The target was the chi subunit of DNA polymerase III from Ectothiorhodospiraceae, possibly a single domain of it: MAQTPRIDFYVLTTVAAAARELFCCRLTEKAYRQGYRVFILTGDKALTQALDLQLWTFRAGSFVPHATLGQADDEPVVLGEQPPRLAVDLLINLAAHCPNHWQRLSRIAEIVTQQPESLELARERFRCYRNDGAQPTYHRLAPP

The starting binder was a nanobody (VHH) of 112 residues: EVQLVESGGGLVQAGGSLRLSCVASGITLENGMQAWYRQPPGNERDWVATIIKDSTFQADSVKGRFTVSRDNAKNTLYLQMNSLEPEDTATYYCWDFLAGIWGQGTLVTVSS

Predicted structure:
Amino acid sequence: MAQTPRIDFYVLTTVAAAARELFCCRLTEKAYRQGYRVFILTGDKALTQALDLQLWTFRAGSFVPHATLGQADDEPVVLGEQPPRLAVDLLINLAAHCPNHWQRLSRIAEIVTQQPESLELARERFRCYRNDGAQPTYHRLAPP
Amino acid sequence: EVQLVESGGGLVQAGGSLRLSCVASGITLENGMQAWYRQPPGNERDWVATIIKDSTFQADSVKGRFTVSRDNAKNTLYLQMNSLEPEDTATYYCWDFLAGIWGQGTLVTVSS
């Protein structure tokens, strides 16, 4: 399949769950500065609300225009519990499973901690992508 | 078919060293992600160290004392454990991300 998404698994050097959210904010800011349209898939309403706030506060001087899905969907960054129907340049997956219709996406970022349960879920997502012909890769990252 | 076999455990006095080995068959470890975990008696499994391709990192509790490495020609993962403490007593498991399997474990007992 000539146009499978680029899928990157960012492997954090910690077991701390909060590091995953912080890295998501930093990756979003980097992508936004590069002109990407970003969707953050949370799978969870409480996480959407937490990240919605955290994107304004995670770093002094940060400015990442964003909205939750169903609000101003034309913002450069959108968050939601379900995969977007809109075209996006990068989907950051914080949900437990690989996104529905992920094959239509251009780029997917996955974020993994060293918690065993987190790693097993990440392996299931990795296998999901590979079984349908994608070639996900992993990258070591220090905690933000 | 796919197997991970740990070895090198045993009884050691505090301050001592051990080198654990994990020999893989049915999969190739090179360029992959592997980890060591440990399960102290009566406790949950704790992360120890991870290697991704050629980069390594460890849990804070073992930093400076334990080193993970991989010999790709021998398809073997290692854990060098130095300055062992009684708190390091556990069954040690190796794990490969892609295969998603654990080895049988090797017991390390550190006496005071």

Residues are numbered sequentially along each chain, not by an antibody scheme. On the target, the site spanned a helical face (Pro116, Leu119, Glu120, Ala122, Arg123, Phe126, Arg130), strand residues (Val11, Val112, Tyr138, Arg140) and loops (Leu12 to Val15, Gln114). The nanobody set CDR3 mainly against the helix and CDR1 and CDR2 largely against the strands, while its framework residues Tyr37 and Trp47 hydrogen-bonded to target Gln114.

Every structure and outcome here came from a prediction model, and none was measured in a laboratory. Each trial altered the parent sequence, meaning the best design up to that point. Substituted residues always belong to the binder, and the residues they touched belong to the target.

Trial 1 made Ala99→Val in CDR3, where the alanine backbone hydrogen-bonded to Arg123. Predicted affinity was essentially unchanged. Valine only grazed Arg123, while binder Met33 gained a backbone hydrogen bond to Tyr138. The branched side chain apparently found nothing useful to fill.

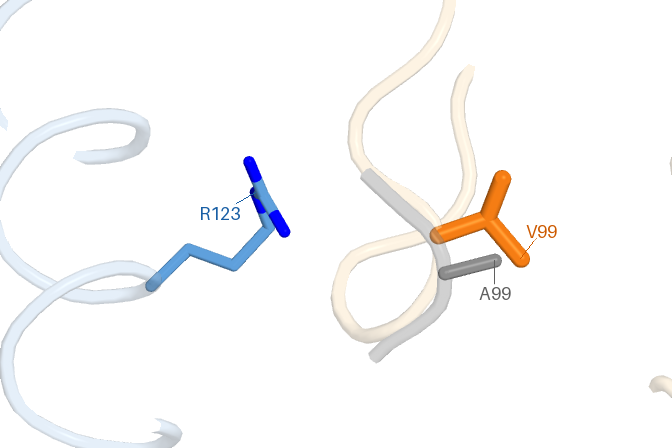
Ala99→Val beside target Arg123, with the old side chain in gray, the new one in orange and target residues in blue. Dashes in these pictures mark polar contacts in a single prediction; the text follows the consensus of the predictions, so the two can differ.

Trial 2 made Leu98→Gln, replacing a CDR3 residue that rested on Phe126 and bonded to Arg123 through its backbone. The variant was level with the parent sequence by the score. Glutamine kept the backbone bond but left Phe126, and binder Met33 again bonded to Tyr138. Leucine's hydrophobic contact seemed to be worth little.

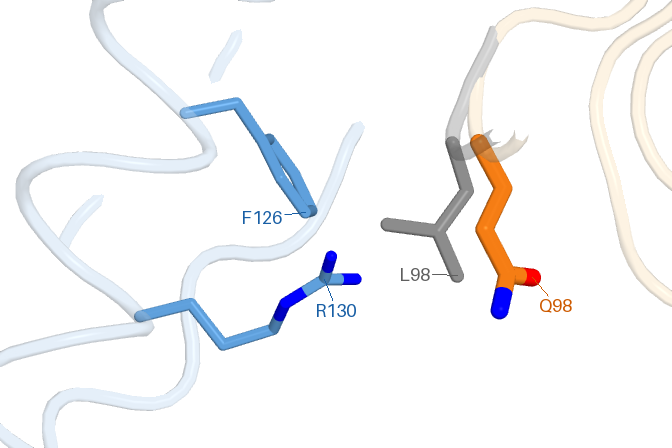
Leu98→Gln with target Phe126 and Arg130.

In trial 3, Thr56→Asn changed a CDR2 residue that scarcely reached Arg140. The variant was predicted to bind about as tightly as before. Asparagine was just as peripheral, which probably explained the indifference.

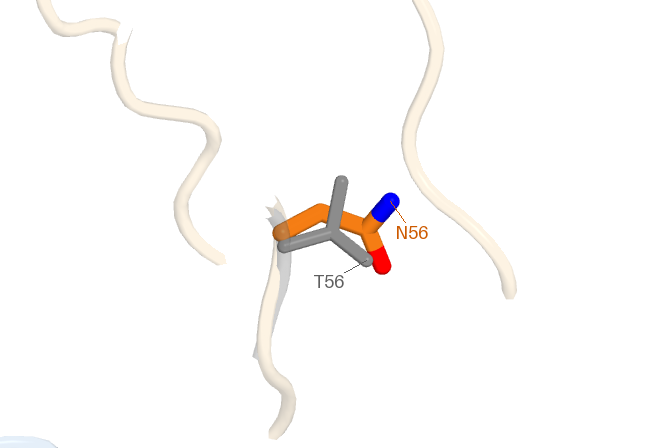
Thr56→Asn, with no target residue near enough to be drawn.

Trial 4 combined Met33→Ser, Ser55→Asp, Phe57→Leu and Gly100→Glu. Met33 of CDR1 had lain against Val11 and Tyr138, and Phe57 of CDR2 against Thr13, Gln114 and Arg140; Ser55 and Gly100 had only brushed Arg140 and Arg123, respectively. Predicted affinity was far lower, and the model could not place the binder reliably. Shrinking two packing residues together was a plausible cause, but no single substitution could be blamed.

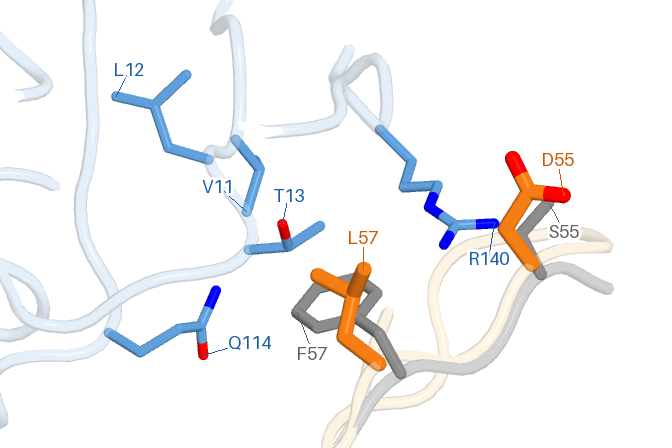
Phe57→Leu and Ser55→Asp, laid onto the earlier design's pose, with target Val11, Leu12, Thr13, Gln114 and Arg140.

Trial 5 made Phe57→Asp alone, removing the ring that covered Thr13, Gln114 and Arg140. This variant was predicted to bind much more weakly. Aspartate formed a salt bridge with Arg140 but lost the other two partners. An exposed ion pair competes with water, and this one apparently could not replace the broad contact of an aromatic ring.

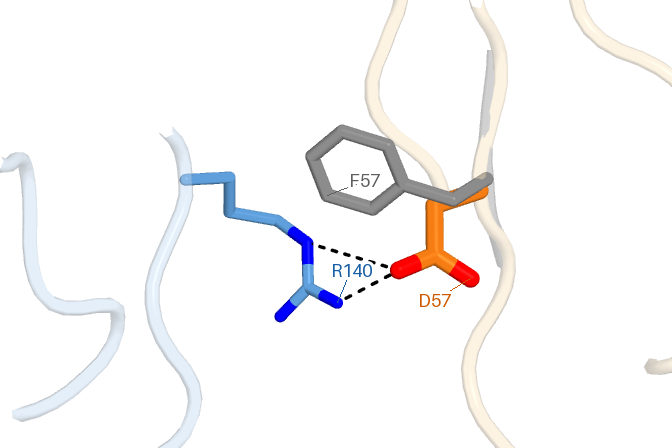
Phe57→Asp with target Arg140, the old binder laid onto the new pose.

Trial 6 tested Thr56→Ser, again at the fringe of Arg140. The substitution was expected to leave affinity about where it was. Ser56 made a backbone hydrogen bond to Arg140, an interaction that needs no particular side chain and brought no evident benefit.

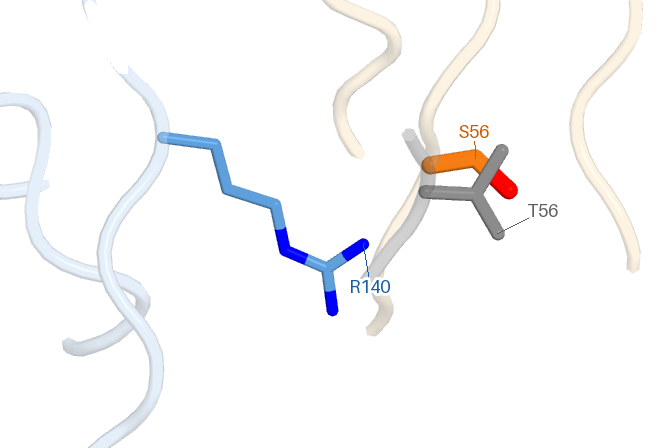
Thr56→Ser beside target Arg140.

Trial 7 introduced Ser55→Gly, Phe57→Trp, Phe97→Met and Gly100→Ser. Positions 55 and 100 had been marginal, and Phe57 had covered Thr13, Gln114 and Arg140. Phe97 of CDR3 had nestled among Leu119, Ala122, Arg123, Phe126 and Tyr138, with a backbone bond to Arg123. The variant was inferior by the score. Met97 lost Leu119, Ala122 and that bond, while Trp57 traded Gln114 for Val11. Binder Trp95 and Trp102 picked up contacts with Glu120, but a poorer fit at either former phenylalanine may have outweighed them.

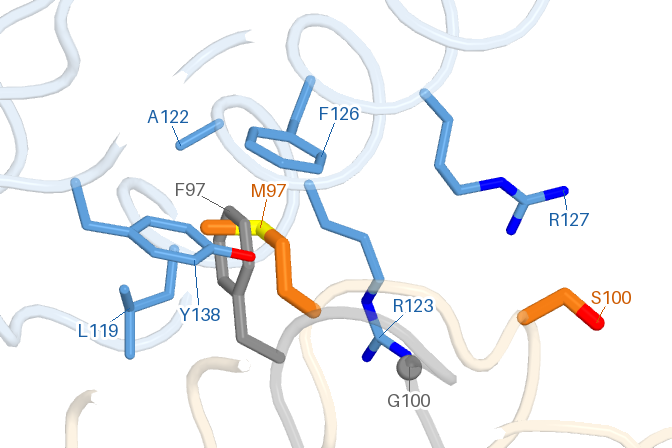
Phe97→Met and Gly100→Ser with target Leu119, Ala122, Arg123, Phe126, Arg127 and Tyr138.

Trial 8 paired Leu98→Met with Ala99→Gly. Both old residues had bonded to Arg123 through the backbone, and the leucine had also touched Phe126. The pair was predicted to bind more tightly and became the parent sequence. Both bonds survived, and Met98 reached beyond Phe126 to Arg130. Elsewhere, binder Met33 bonded to Tyr138 and Thr50 settled against Gln114, while Phe97 left Leu119. Methionine's reach or glycine's backbone freedom could have helped, but the trial did not separate them.

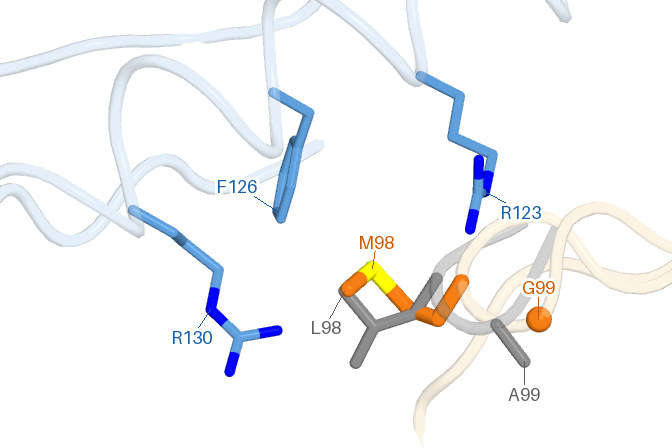
Leu98→Met and Ala99→Gly with target Arg123, Phe126 and Arg130.

Trial 9 made Trp95→Glu in CDR3, where the indole had leaned on Leu119. The substitution was expected to reduce affinity sharply. Glutamate hardly met Leu119, and binder residues 98 and 99 both lost their bonds to Arg123. A carboxylate suits a leucine surface poorly, especially near the target's acidic Glu120, and the ring may also have braced the loop.

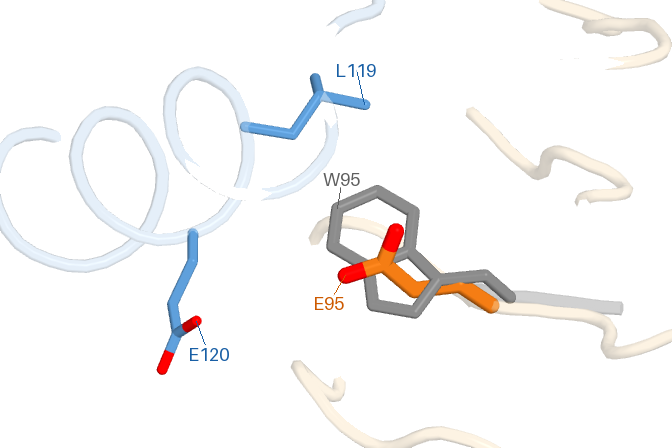
Trp95→Glu with target Leu119 and Glu120.

Trial 10 combined Met33→Phe and Met98→Leu. The first methionine had contacted Val11 and Tyr138, and the second Arg123, Phe126 and Arg130. Predicted affinity hardly moved. Phe33 added Leu119 but dropped the backbone bond to Tyr138, and Leu98 fell short of Arg130. A gain may have offset a loss, or both changes may have been neutral.

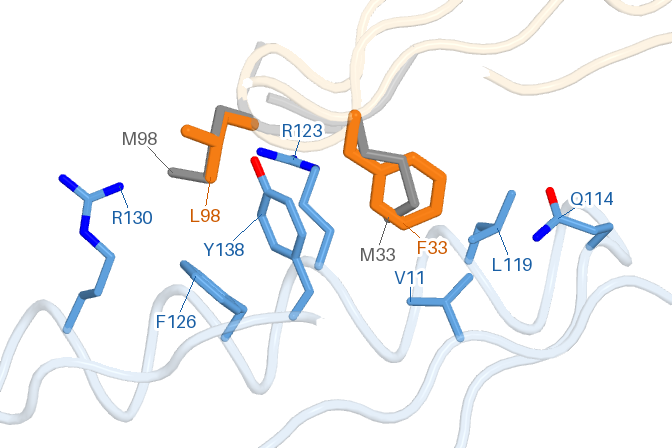
Met33→Phe and Met98→Leu with target Val11, Gln114, Leu119, Arg123, Phe126, Arg130 and Tyr138.

Trial 11 made Phe97→Leu, replacing a residue that sat among Ala122, Arg123, Phe126 and Tyr138 and bonded to Arg123. The variant was predicted to bind more weakly. Leucine lost Ala122, and the backbone bonds to Arg123 from binder residues 97 and 98 gave way to one from Asp96. Hydrophobicity alone seemed insufficient here, and the flat ring probably filled the space better.

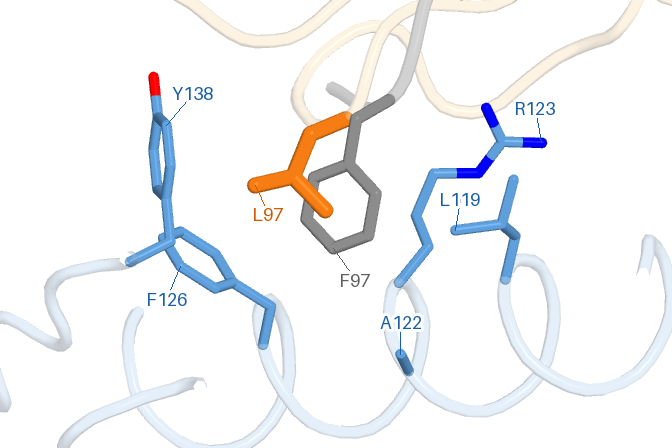
Phe97→Leu with target Leu119, Ala122, Arg123, Phe126 and Tyr138.

Trial 12 brought together Met33→Glu, Ser55→Trp, Phe97→Trp and Gly99→Lys. Met33 had touched Val11 and Tyr138, Ser55 now hydrogen-bonded to Arg140 in the parent sequence, Phe97 had lain against the helix and Tyr138, and Gly99 had bonded to Arg123. The variant was far inferior by the score, and no trustworthy binding arrangement emerged. A charge on a hydrophobic patch, a lysine near Arg123 and two bulkier side chains were all possible causes.

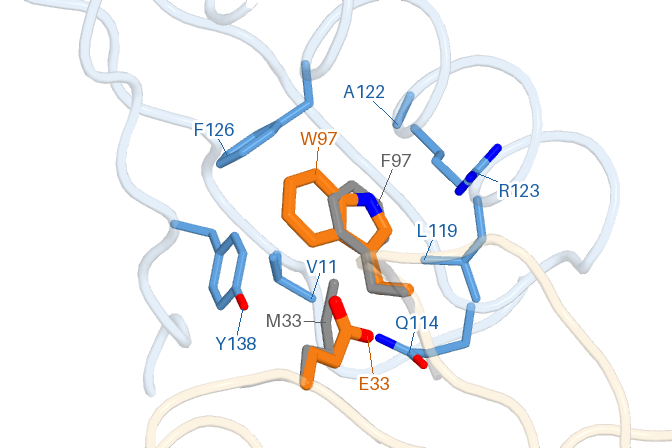
Phe97→Trp and Met33→Glu, laid onto the earlier design's pose, with target Val11, Gln114, Leu119, Ala122, Arg123, Phe126 and Tyr138.

Trial 13 made Met33→Trp alone, at the position that lay on Val11 and Tyr138 and bonded to the latter through its backbone. Predicted affinity was higher, and the substitution was carried forward. Tryptophan kept both packing partners and added Val112 and Leu119, although the backbone bonds from binder residues 33 and 99 disappeared. The indole probably filled a hydrophobic hollow between strands and helix, reaching Val112 where neither methionine nor phenylalanine had.

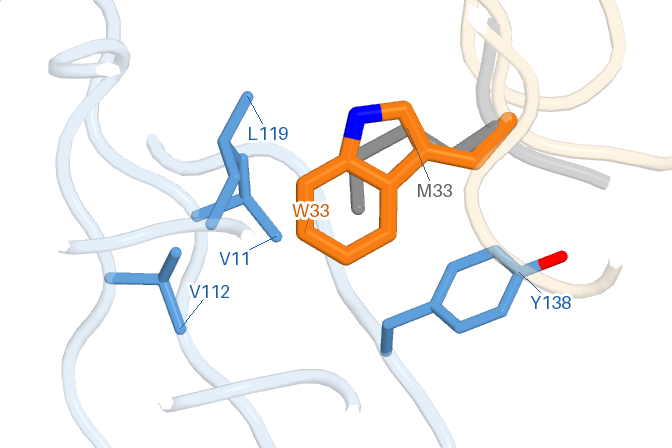
Met33→Trp with target Val11, Val112, Leu119 and Tyr138.

Trial 14 combined Thr28→Ser, Thr56→Pro, Trp95→Tyr and Met98→Glu. Thr28 of CDR1 had no lasting contact, Thr56 by now bonded to Arg140 through its backbone, Trp95 rested on Leu119, and Met98 met Arg123, Phe126 and Arg130. The set was expected to enhance affinity, and all four entered the parent sequence.

Glu98 kept its hold on Arg123 and Phe126, formed a salt bridge with Arg130 and hydrogen-bonded to Tyr138. The other three behaved like their predecessors. Binder Phe97 shifted from Tyr138 to Leu119, Gly99 regained Arg123, and Trp102 bonded to Glu120. Glutamate was an attractive explanation because it added charge pairing without giving up packing, unlike Asp57 earlier, but its contribution was not isolated.

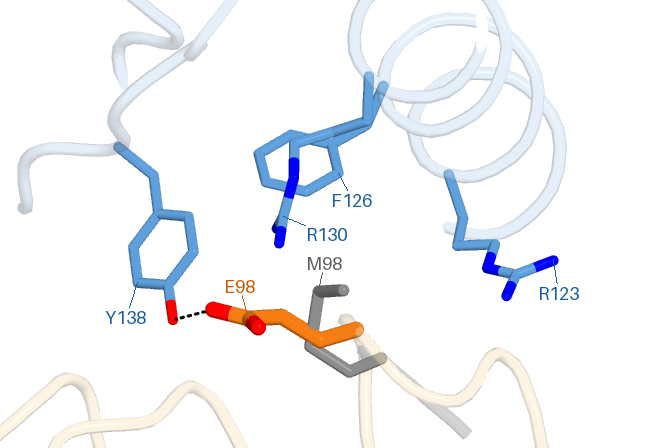
Met98→Glu with target Arg123, Phe126, Arg130 and Tyr138.

Trial 15 made Ile52→Asn in CDR2, where isoleucine had fitted against Val11, Tyr138 and Arg140. Predicted affinity was lower. Asparagine lost Val11, and binder Trp47 lost its hydrogen bond to Gln114. A polar amide was probably a poor partner for the valine surface.

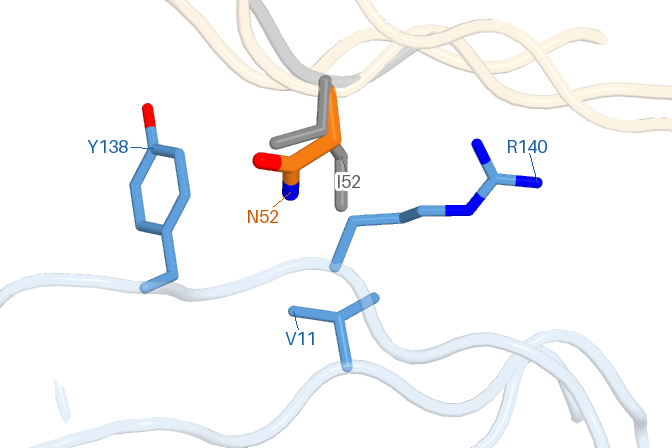
Ile52→Asn with target Val11, Tyr138 and Arg140.

Trial 16 introduced Asn31→Gly, Pro56→Ser, Tyr95→Trp and Glu98→Leu. Asn31 had skimmed Tyr138, Pro56 had bonded to Arg140, Tyr95 had touched Leu119, and Glu98 had engaged Arg123, Phe126, Arg130 and Tyr138. The variant was predicted to bind more weakly. Leu98 retained only Arg123 and Phe126, while the other three positions kept their contacts and binder Lys53 gained Tyr138. This fitted a useful role for Glu98, although the accompanying changes left the question open.

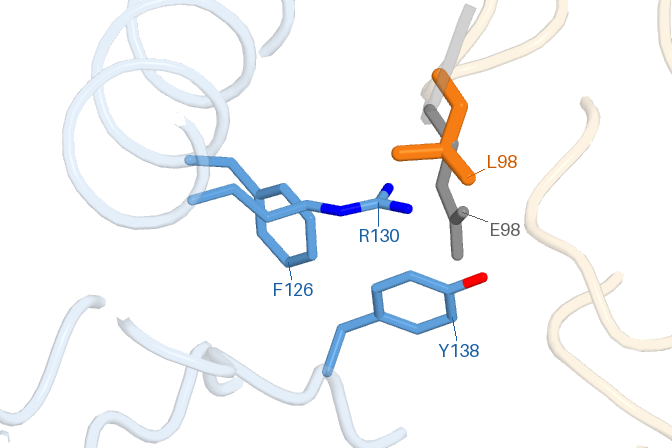
Glu98→Leu with target Phe126, Arg130 and Tyr138.

Trial 17 made Thr50→Tyr in CDR2, replacing a small residue hydrogen-bonded to Gln114. The variant was far inferior by the score. Tyrosine bonded to the Val11 backbone and touched Thr13, Gln114 and Arg140, yet binder Trp47 lost Val15 and its bond to Gln114, and Ser55 lost its bond to Arg140. Despite its added contacts, the ring probably wedged its neighbours out of place.

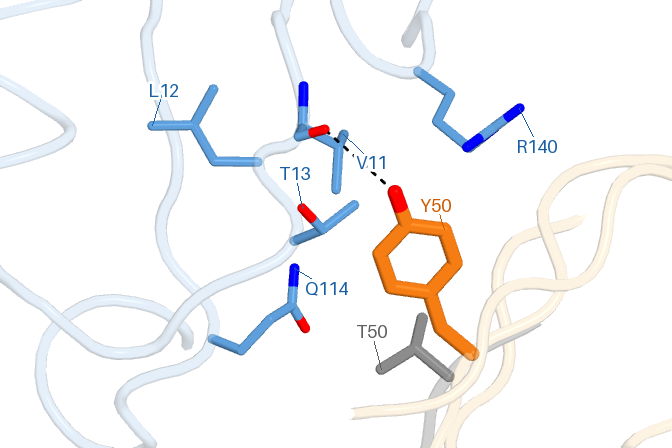
Thr50→Tyr with target Val11, Leu12, Thr13, Gln114 and Arg140.

Trial 18 combined Ser55→Tyr, Tyr95→Glu, Phe97→Trp and Gly100→Trp. Ser55 had bonded to Arg140, Tyr95 had rested on Leu119, Phe97 had spanned Leu119, Ala122, Arg123 and Phe126, and Gly100 had grazed Arg123. Predicted affinity was much lower. Glu95 left Leu119 for a salt bridge with Arg123, both new tryptophans touched that arginine, and Tyr55 lay on Arg140 without a hydrogen bond. Binder Trp33 lost Val112, and Tyr37 lost Pro116 and its bond to Gln114. Glutamate at 95 had been costly alone in trial 9, and the added bulk may have compounded the harm.

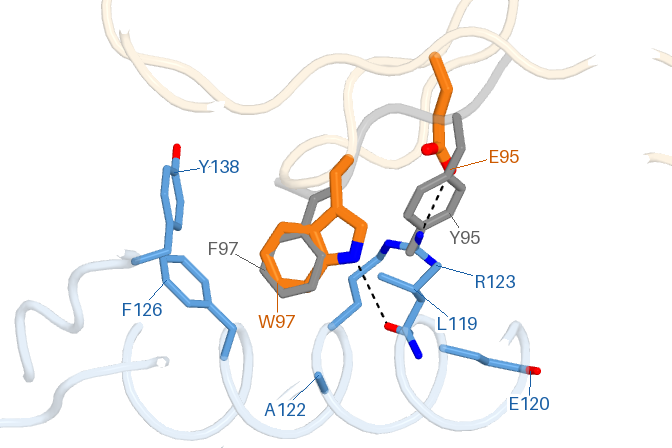
Phe97→Trp and Tyr95→Glu with target Leu119, Glu120, Ala122, Arg123, Phe126 and Tyr138.

The best design overall came from trial 14. It was far superior to the start by the score and had a confidently modelled interface, carrying Thr28→Ser, Met33→Trp, Thr56→Pro, Trp95→Tyr, Leu98→Glu and Ala99→Gly.

Its sequence was: EVQLVESGGGLVQAGGSLRLSCVASGISLENGWQAWYRQPPGNERDWVATIIKDSPFQADSVKGRFTVSRDNAKNTLYLQMNSLEPEDTATYYCYDFEGGIWGQGTLVTVSS

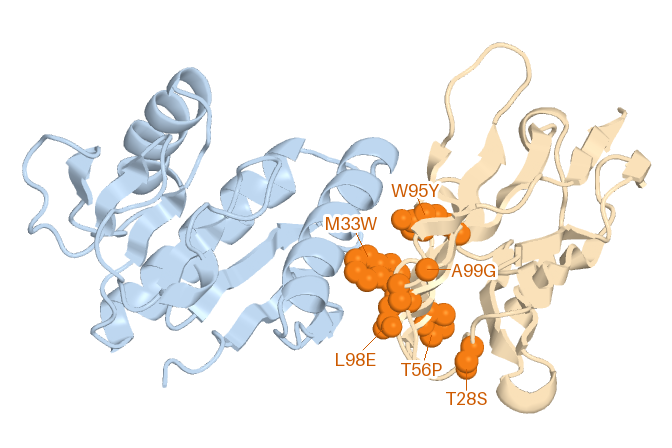
The whole final complex, with the target in pale blue, the binder in pale orange and the side chains that differ from the start as orange spheres.

Against this target, the predictions favored a well-fitted, largely aromatic core. On the binder, that meant tryptophan at 33 for the hollow formed by Val11, Val112, Leu119 and Tyr138, and phenylalanine at 57 across Thr13, Gln114 and Arg140. It also meant tyrosine or tryptophan at 95 on Leu119, phenylalanine at 97 against the helix, and nonpolar isoleucine at 52 beside Val11.

Around that core, the favored design kept binder Tyr37, Trp47 and a small Thr50 hydrogen-bonded to Gln114, Ser55 bonded to Arg140, and the backbone of residues 97 to 99 bonded to Arg123. Glutamate at 98 appeared well suited to Arg130 and Tyr138, although it was never tested alone. Position 56 tolerated several small residues, and 99 accepted glycine, alanine or valine.

The predictions argued against acids at 57 or 95, leucine at 97, a polar amide at 52 and a bulky ring at 50. They gave no reward for salt bridges or extra contacts that came at the expense of the existing packing.